# Editing a minibinder against a Micrococcales polyketide cyclase family protein

The target, a polyketide cyclase/dehydrase/lipid transport protein from Micrococcales: MKFPRPTAARINVSGDAAPDIVWQRYITPATWSSWSPQIRSVDYPHRTIRAGTAGMVHAIGGVRVPFRIEQVDPDERRWVWAVKPLGLSMRLVHTVEDQAAGSRTGLEVSGPPLVVHGYALASAVALHRLVRR

The starting minibinder, 74 residues long: DEEKEFLKSTAKFLVKLYKEAGMEASYEVKKVGDNIIVILSLTYREGDETLRAAKVAVWRDGDLIDAKMYLEVN

The site follows a mostly helical stretch of the target, from Pro113 and Leu114, past His117, Leu121 and Val125, to His128, Arg129 and Arg132. The binder covers it with a helix and three strands. All structures here are predicted, and each verdict on binding is computed from them, not measured.

## Along the target helix

Candidate 1 combines A54S and L64V. Binder Ala54 grazes target Leu121, while Leu64 rests on target Pro113. Predicted binding is improved, and both edits carry forward. Ser54 stays peripheral, but Val64 touches target His117 as well as Pro113. The shorter branch may fit more closely, though neither edit is tested alone.

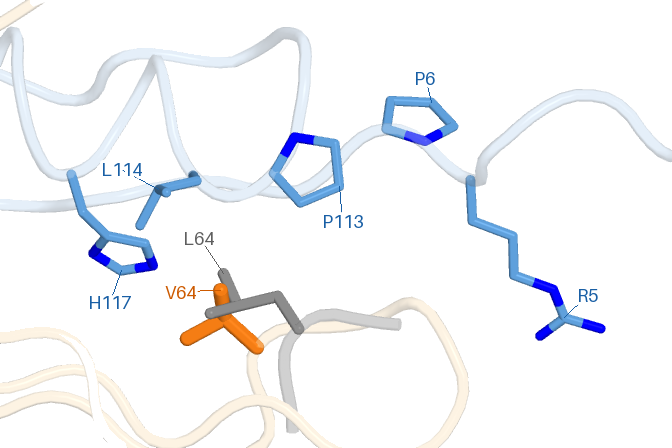
L64V near target Pro113, Leu114 and His117, with the old side chain gray, the new one orange and target residues blue. Only one of the repeated predictions is pictured each time, with dashes for its possible hydrogen bonds; the discussion ignores those that don't recur across predictions.

Candidate 2 makes E20D and L40A. Binder Glu20 brushes target Ile60 and Gly61, and Leu40 brushes target Gly118 and Leu121. This is a much poorer predicted binder than the best design so far. Asp20 has no lasting contact, and binder Tyr18 loses its packing against target Gly118 and Leu121. Leu40 may support neighboring interface residues.

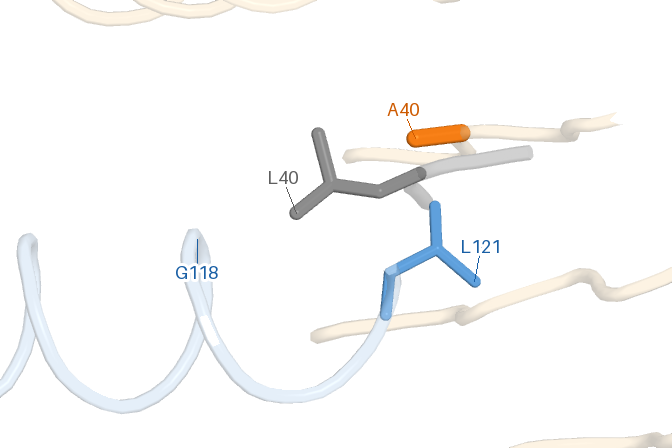
L40A beside target Gly118 and Leu121.

Candidate 3 carries E46A and V73G. Binder Glu46 forms salt bridges with target Arg129 and Arg132, and Val73 lies against target His128. The pair is expected to hurt considerably. Both bridges and the histidine contact disappear, so lost charge pairing and lost packing could each contribute.

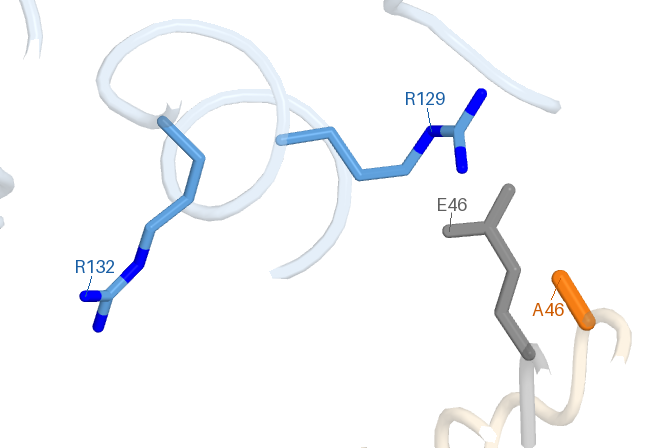
E46A beside target Arg129 and Arg132.

## The surface around target His117 and Leu121

Candidate 4 introduces S41V and K55W. Binder Ser41 skims target Leu121, while Lys55 lies across target His117 and Leu121 and hydrogen-bonds to the histidine. Predicted binding is sharply reduced. Val41 makes no stable contact, but Trp55 keeps both partners, bonds to the His117 backbone and adds target Leu114. These contacts do not explain the drop.

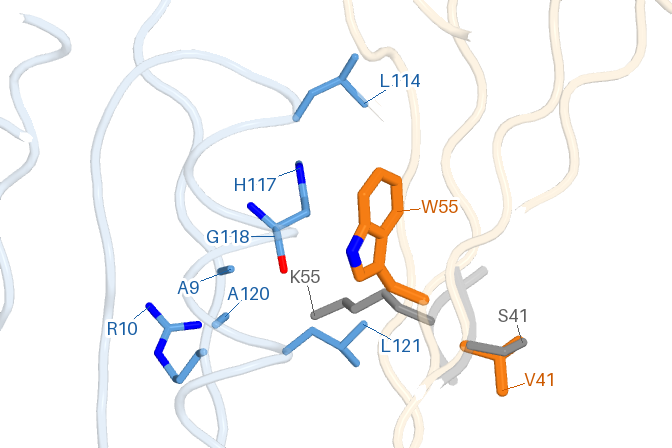
K55W and S41V with target Leu114, His117 and Leu121.

Candidate 5 tries K55S at the same lysine, plus V64L at the valine touching target Pro113 and His117. By the model, it is far less likely to bind. The binder shifts, Ser55 keeps only target Leu121, and Leu64 only target His117. Serine is probably too short to reach the histidine, although undoing L64V may also matter.

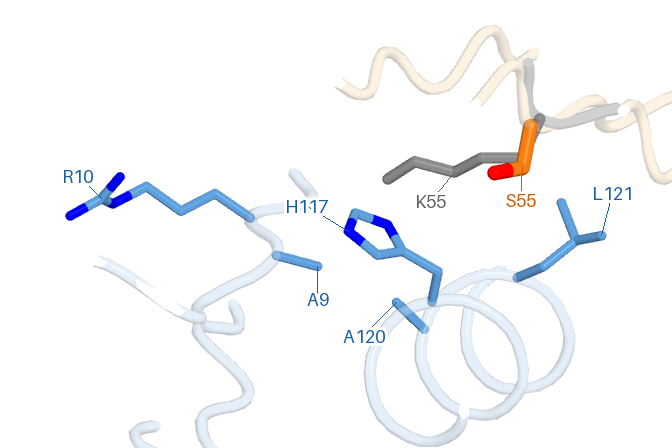
K55S near target His117 and Leu121.

Candidate 6 is M69R alone, replacing a methionine that nestles against target Ile11 and Leu121. Predicted binding is greatly reduced. Arg69 keeps the isoleucine but loses the leucine, suggesting that in this design a charged side chain covers the nonpolar patch poorly.

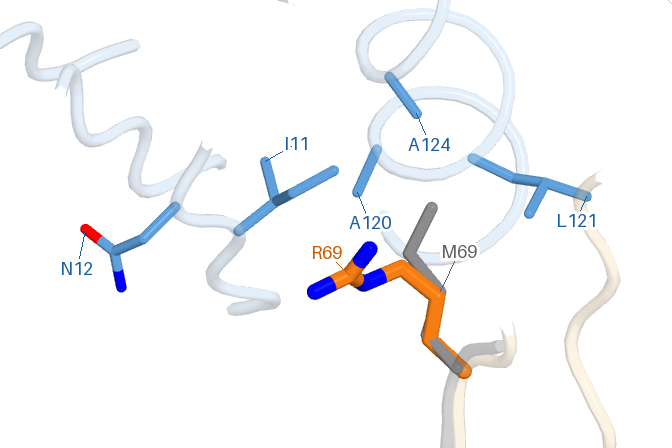
M69R among target Ile11, Ala120 and Leu121.

Candidate 7 pairs L51F with A67N. Binder Leu51 sits on target Val125 and His128, and Ala67 on target His117. The result is a far poorer predicted binder. Phe51 adds target Ala124 and Asn67 still meets the histidine, but binder Lys55 loses its hydrogen bond there. Either larger side chain could disturb the fit.

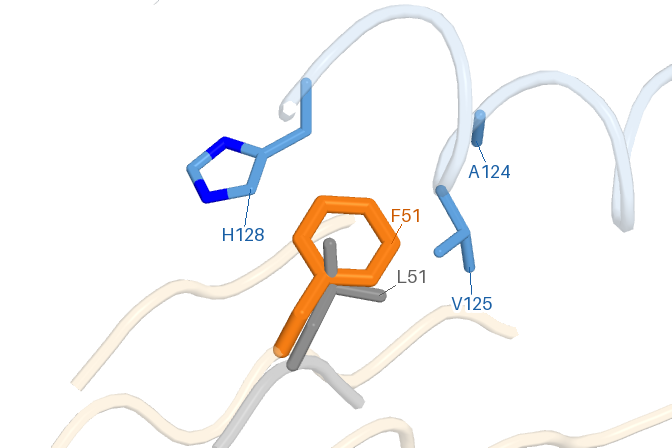
L51F against target Ala124, Val125 and His128.

Candidate 8, A67I, changes only that alanine beside target His117. It is expected to hurt substantially. Ile67 keeps the contact, yet binder Val38 leaves target Leu114 and binder Val73 leaves target His128. Extra bulk here may alter how the whole sheet sits.

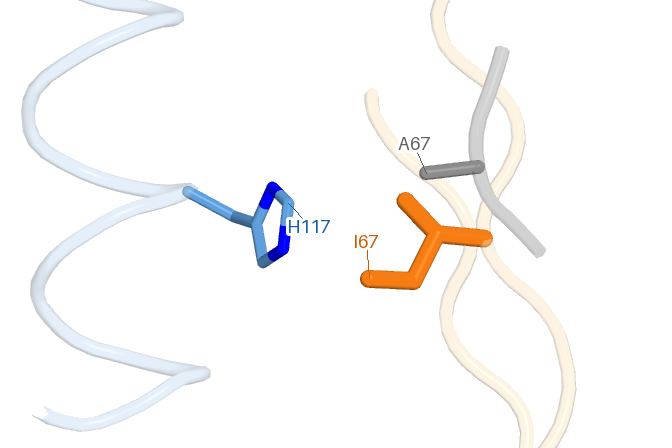
A67I next to target His117.

Candidate 9 makes L14Y and M69K. Binder Leu14 lightly touches target Leu114 and Gly118, while Met69 spans target Ile11 and Leu121. The model finds binding much less likely. Tyr14 gains a hydrogen bond to the target Leu114 backbone, but Lys69 loses target Leu121, as arginine did. That loss, or crowding by the tyrosine, may outweigh the new bond.

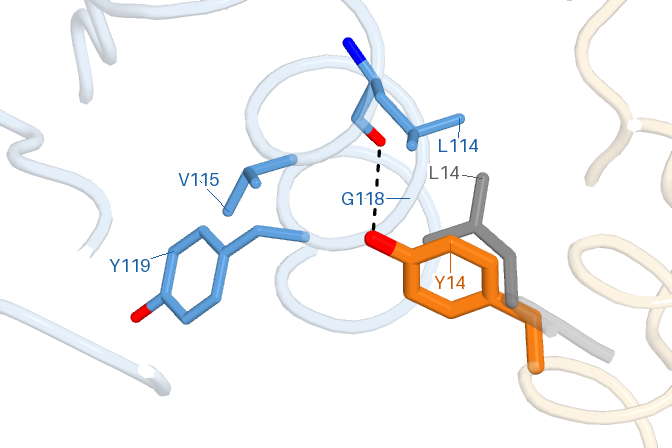
L14Y near target Leu114 and Gly118.

Candidate 10 returns to the alanine on target His117 with A67L. Predicted binding is strongly reduced. Leu67 finds no steady partner, and the histidine loses both its hydrogen bond with binder Lys55 and its packing with Val64. Together with the asparagine and isoleucine results, this suggests little room at binder position 67.

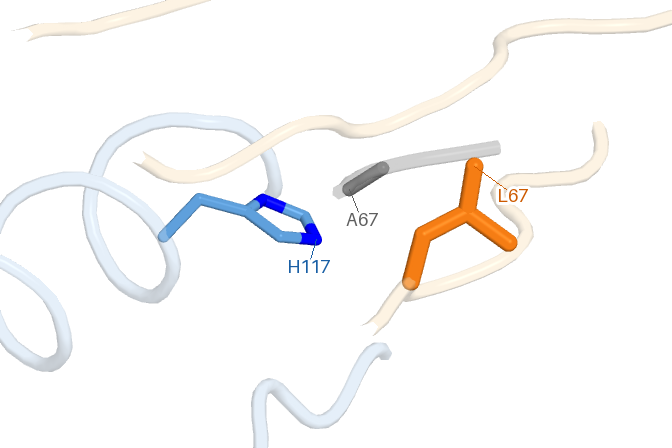
A67L next to target His117.

Candidate 11, L42A, shortens a binder leucine resting on target Leu121. It gives a much poorer predicted binder. Ala42 hardly reaches that residue, and although binder Ala53 now touches it, this apparently cannot replace the hydrophobic contact between two leucines.

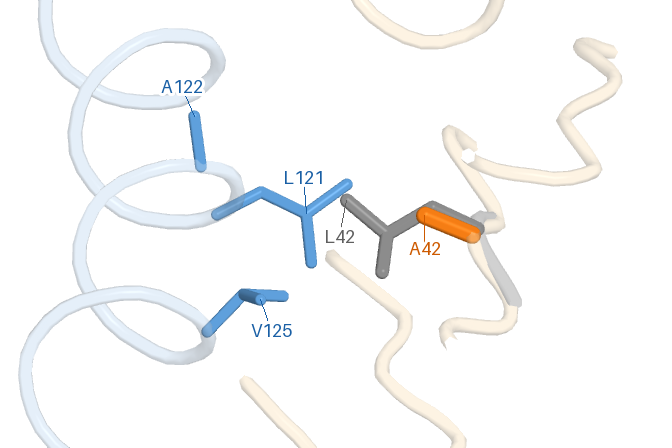
L42A with target Leu121, Ala122 and Val125.

## The flank around target Val125

Candidate 12 combines T10V and Y44V. Binder Thr10 contacts target Leu114, and Tyr44 covers target Val125 and Arg129. Binding is far less likely, by the model. Val10 keeps its partner, but Val44 loses the arginine, and binder Glu49 loses a hydrogen bond to target His128. The aromatic ring's reach may help secure this end.

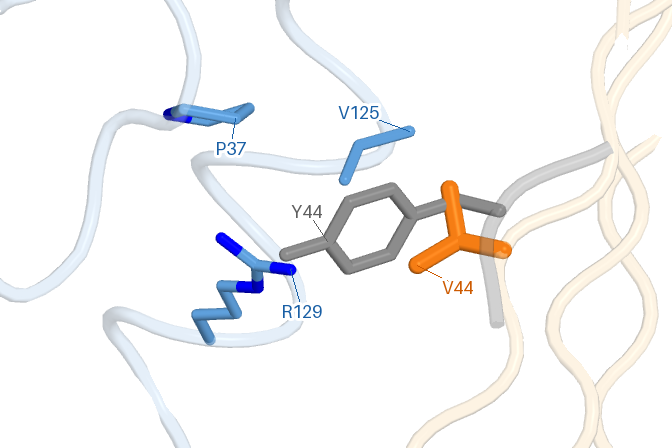
Y44V near target Val125 and Arg129.

Candidate 13 carries E20H and M23V. Binder Glu20 skirts target Ile60 and Gly61, while Met23 reaches from a loop to target Val125. These edits are expected to hurt badly. His20 remains marginal and Val23 has no stable contact, making the loss of methionine's long nonpolar chain the likelier cause.

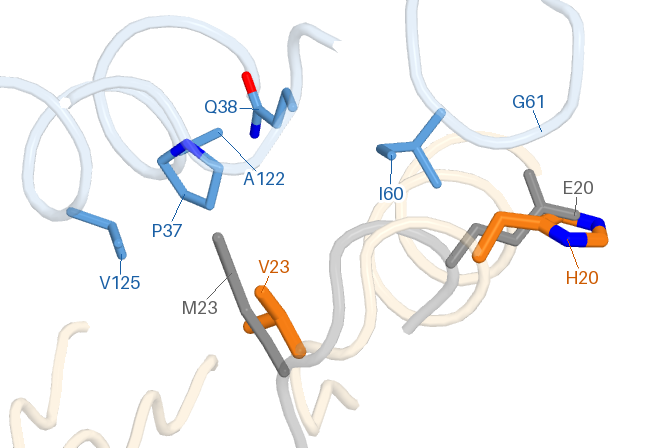
E20H and M23V with target Ile60, Gly61 and Val125.

## The binder's third and fourth strands

Candidate 14 makes K55Q and V73I. Binder Lys55 contacts target His117 and Leu121, and Val73 meets target His128. This is a better predicted binder and becomes the best design so far. Gln55 retains both partners and hydrogen-bonds to the His117 backbone, while Ile73 stays on target His128. Glutamine may offer the reach serine lacks without tryptophan's bulk, but the isoleucine could also contribute.

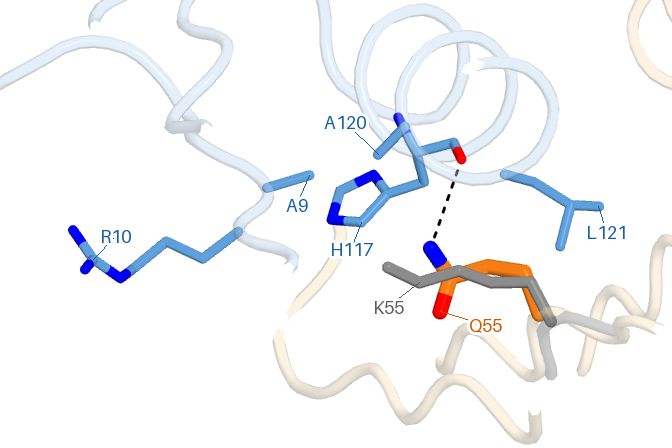
K55Q near target His117, Ala120 and Leu121.

Candidate 15 is A57V, at a binder alanine that only grazes target Leu114. Predicted binding is improved, so the edit is kept. Val57 now leans on target His117. A branched side chain well suited to strands probably fills spare space here, outweighing a few contacts lost elsewhere.

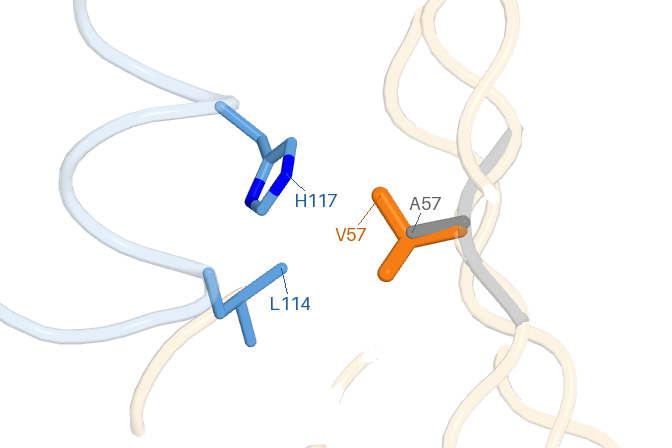
A57V beside target Leu114 and His117.

Candidate 16 pairs W59F with M69R. Binder Trp59 rests on target Pro113, and Met69 on target Ile11, Ala120 and Leu121. Predicted binding is essentially unchanged, and neither edit is kept. Phe59 adds target Leu114, while binder Gln55 loses its hydrogen bond. Arg69 bonds to the target Arg10 backbone and this time holds both Ile11 and Leu121, which may explain why it is tolerated in this setting.

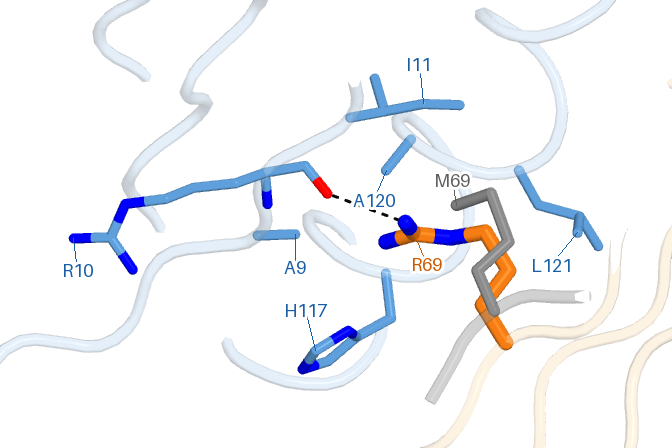
M69R among target Arg10, Ile11 and Leu121.

## The rim near target Ile60

Candidate 17 introduces E20W and A21Y. Binder Glu20 brushes target Ile60 and Gly61, and Ala21 sits against that isoleucine. By the model, it is about as likely to bind as the best design so far, which stays in place. Trp20 reaches target Gly61 and Val63, and Tyr21 target Gln38 and Ile60. These rim contacts may add little, or be offset as binder Tyr44 loses its packing on target Arg129.

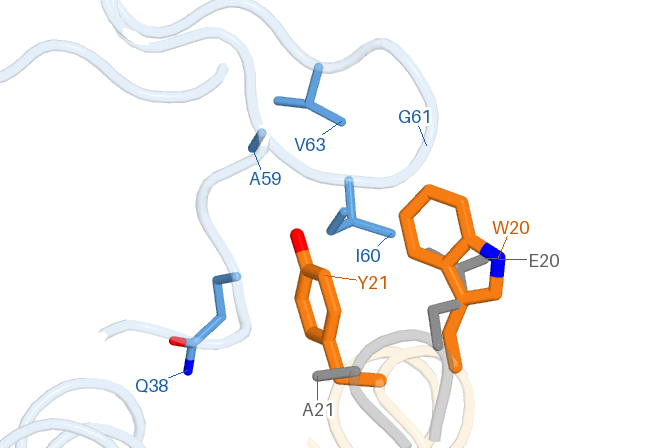
A21Y and E20W near target Gln38, Ile60, Gly61 and Val63.

## The whole interface

The best design overall carries A54S, K55Q, A57V, L64V and V73I. It is a far better predicted binder than the start, with a confidently modelled interface.

Its sequence: DEEKEFLKSTAKFLVKLYKEAGMEASYEVKKVGDNIIVILSLTYREGDETLRASQVVVWRDGDVIDAKMYLEIN

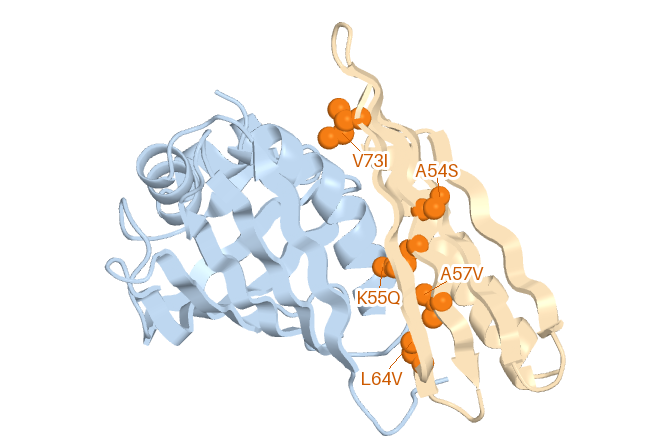
The final complex, with the target pale blue, the binder pale orange and side chains that differ from the start as orange spheres.

The predictions favor hydrophobic cover of target Leu121 and Val125 by binder Tyr18, Met23, Leu42, Tyr44, Leu51 and Met69. Around target His117, they favor a slender hydrogen-bonding side chain such as glutamine at binder position 55, compact valines at 57 and 64, and alanine at 67. At the basic end, the preferred design pairs binder Glu46 and Glu49 with target Arg129 and Arg132, and sets Ile73 against target His128.

The clearest things to avoid, by the model, are enlarging binder Ala67, trimming Leu42, and placing a charge at 69 that gives up target Leu121. Paired edits also caution against shortening binder Met23, Leu40, Tyr44 or Glu46, while added aromatic bulk at the rim brings no predicted gain.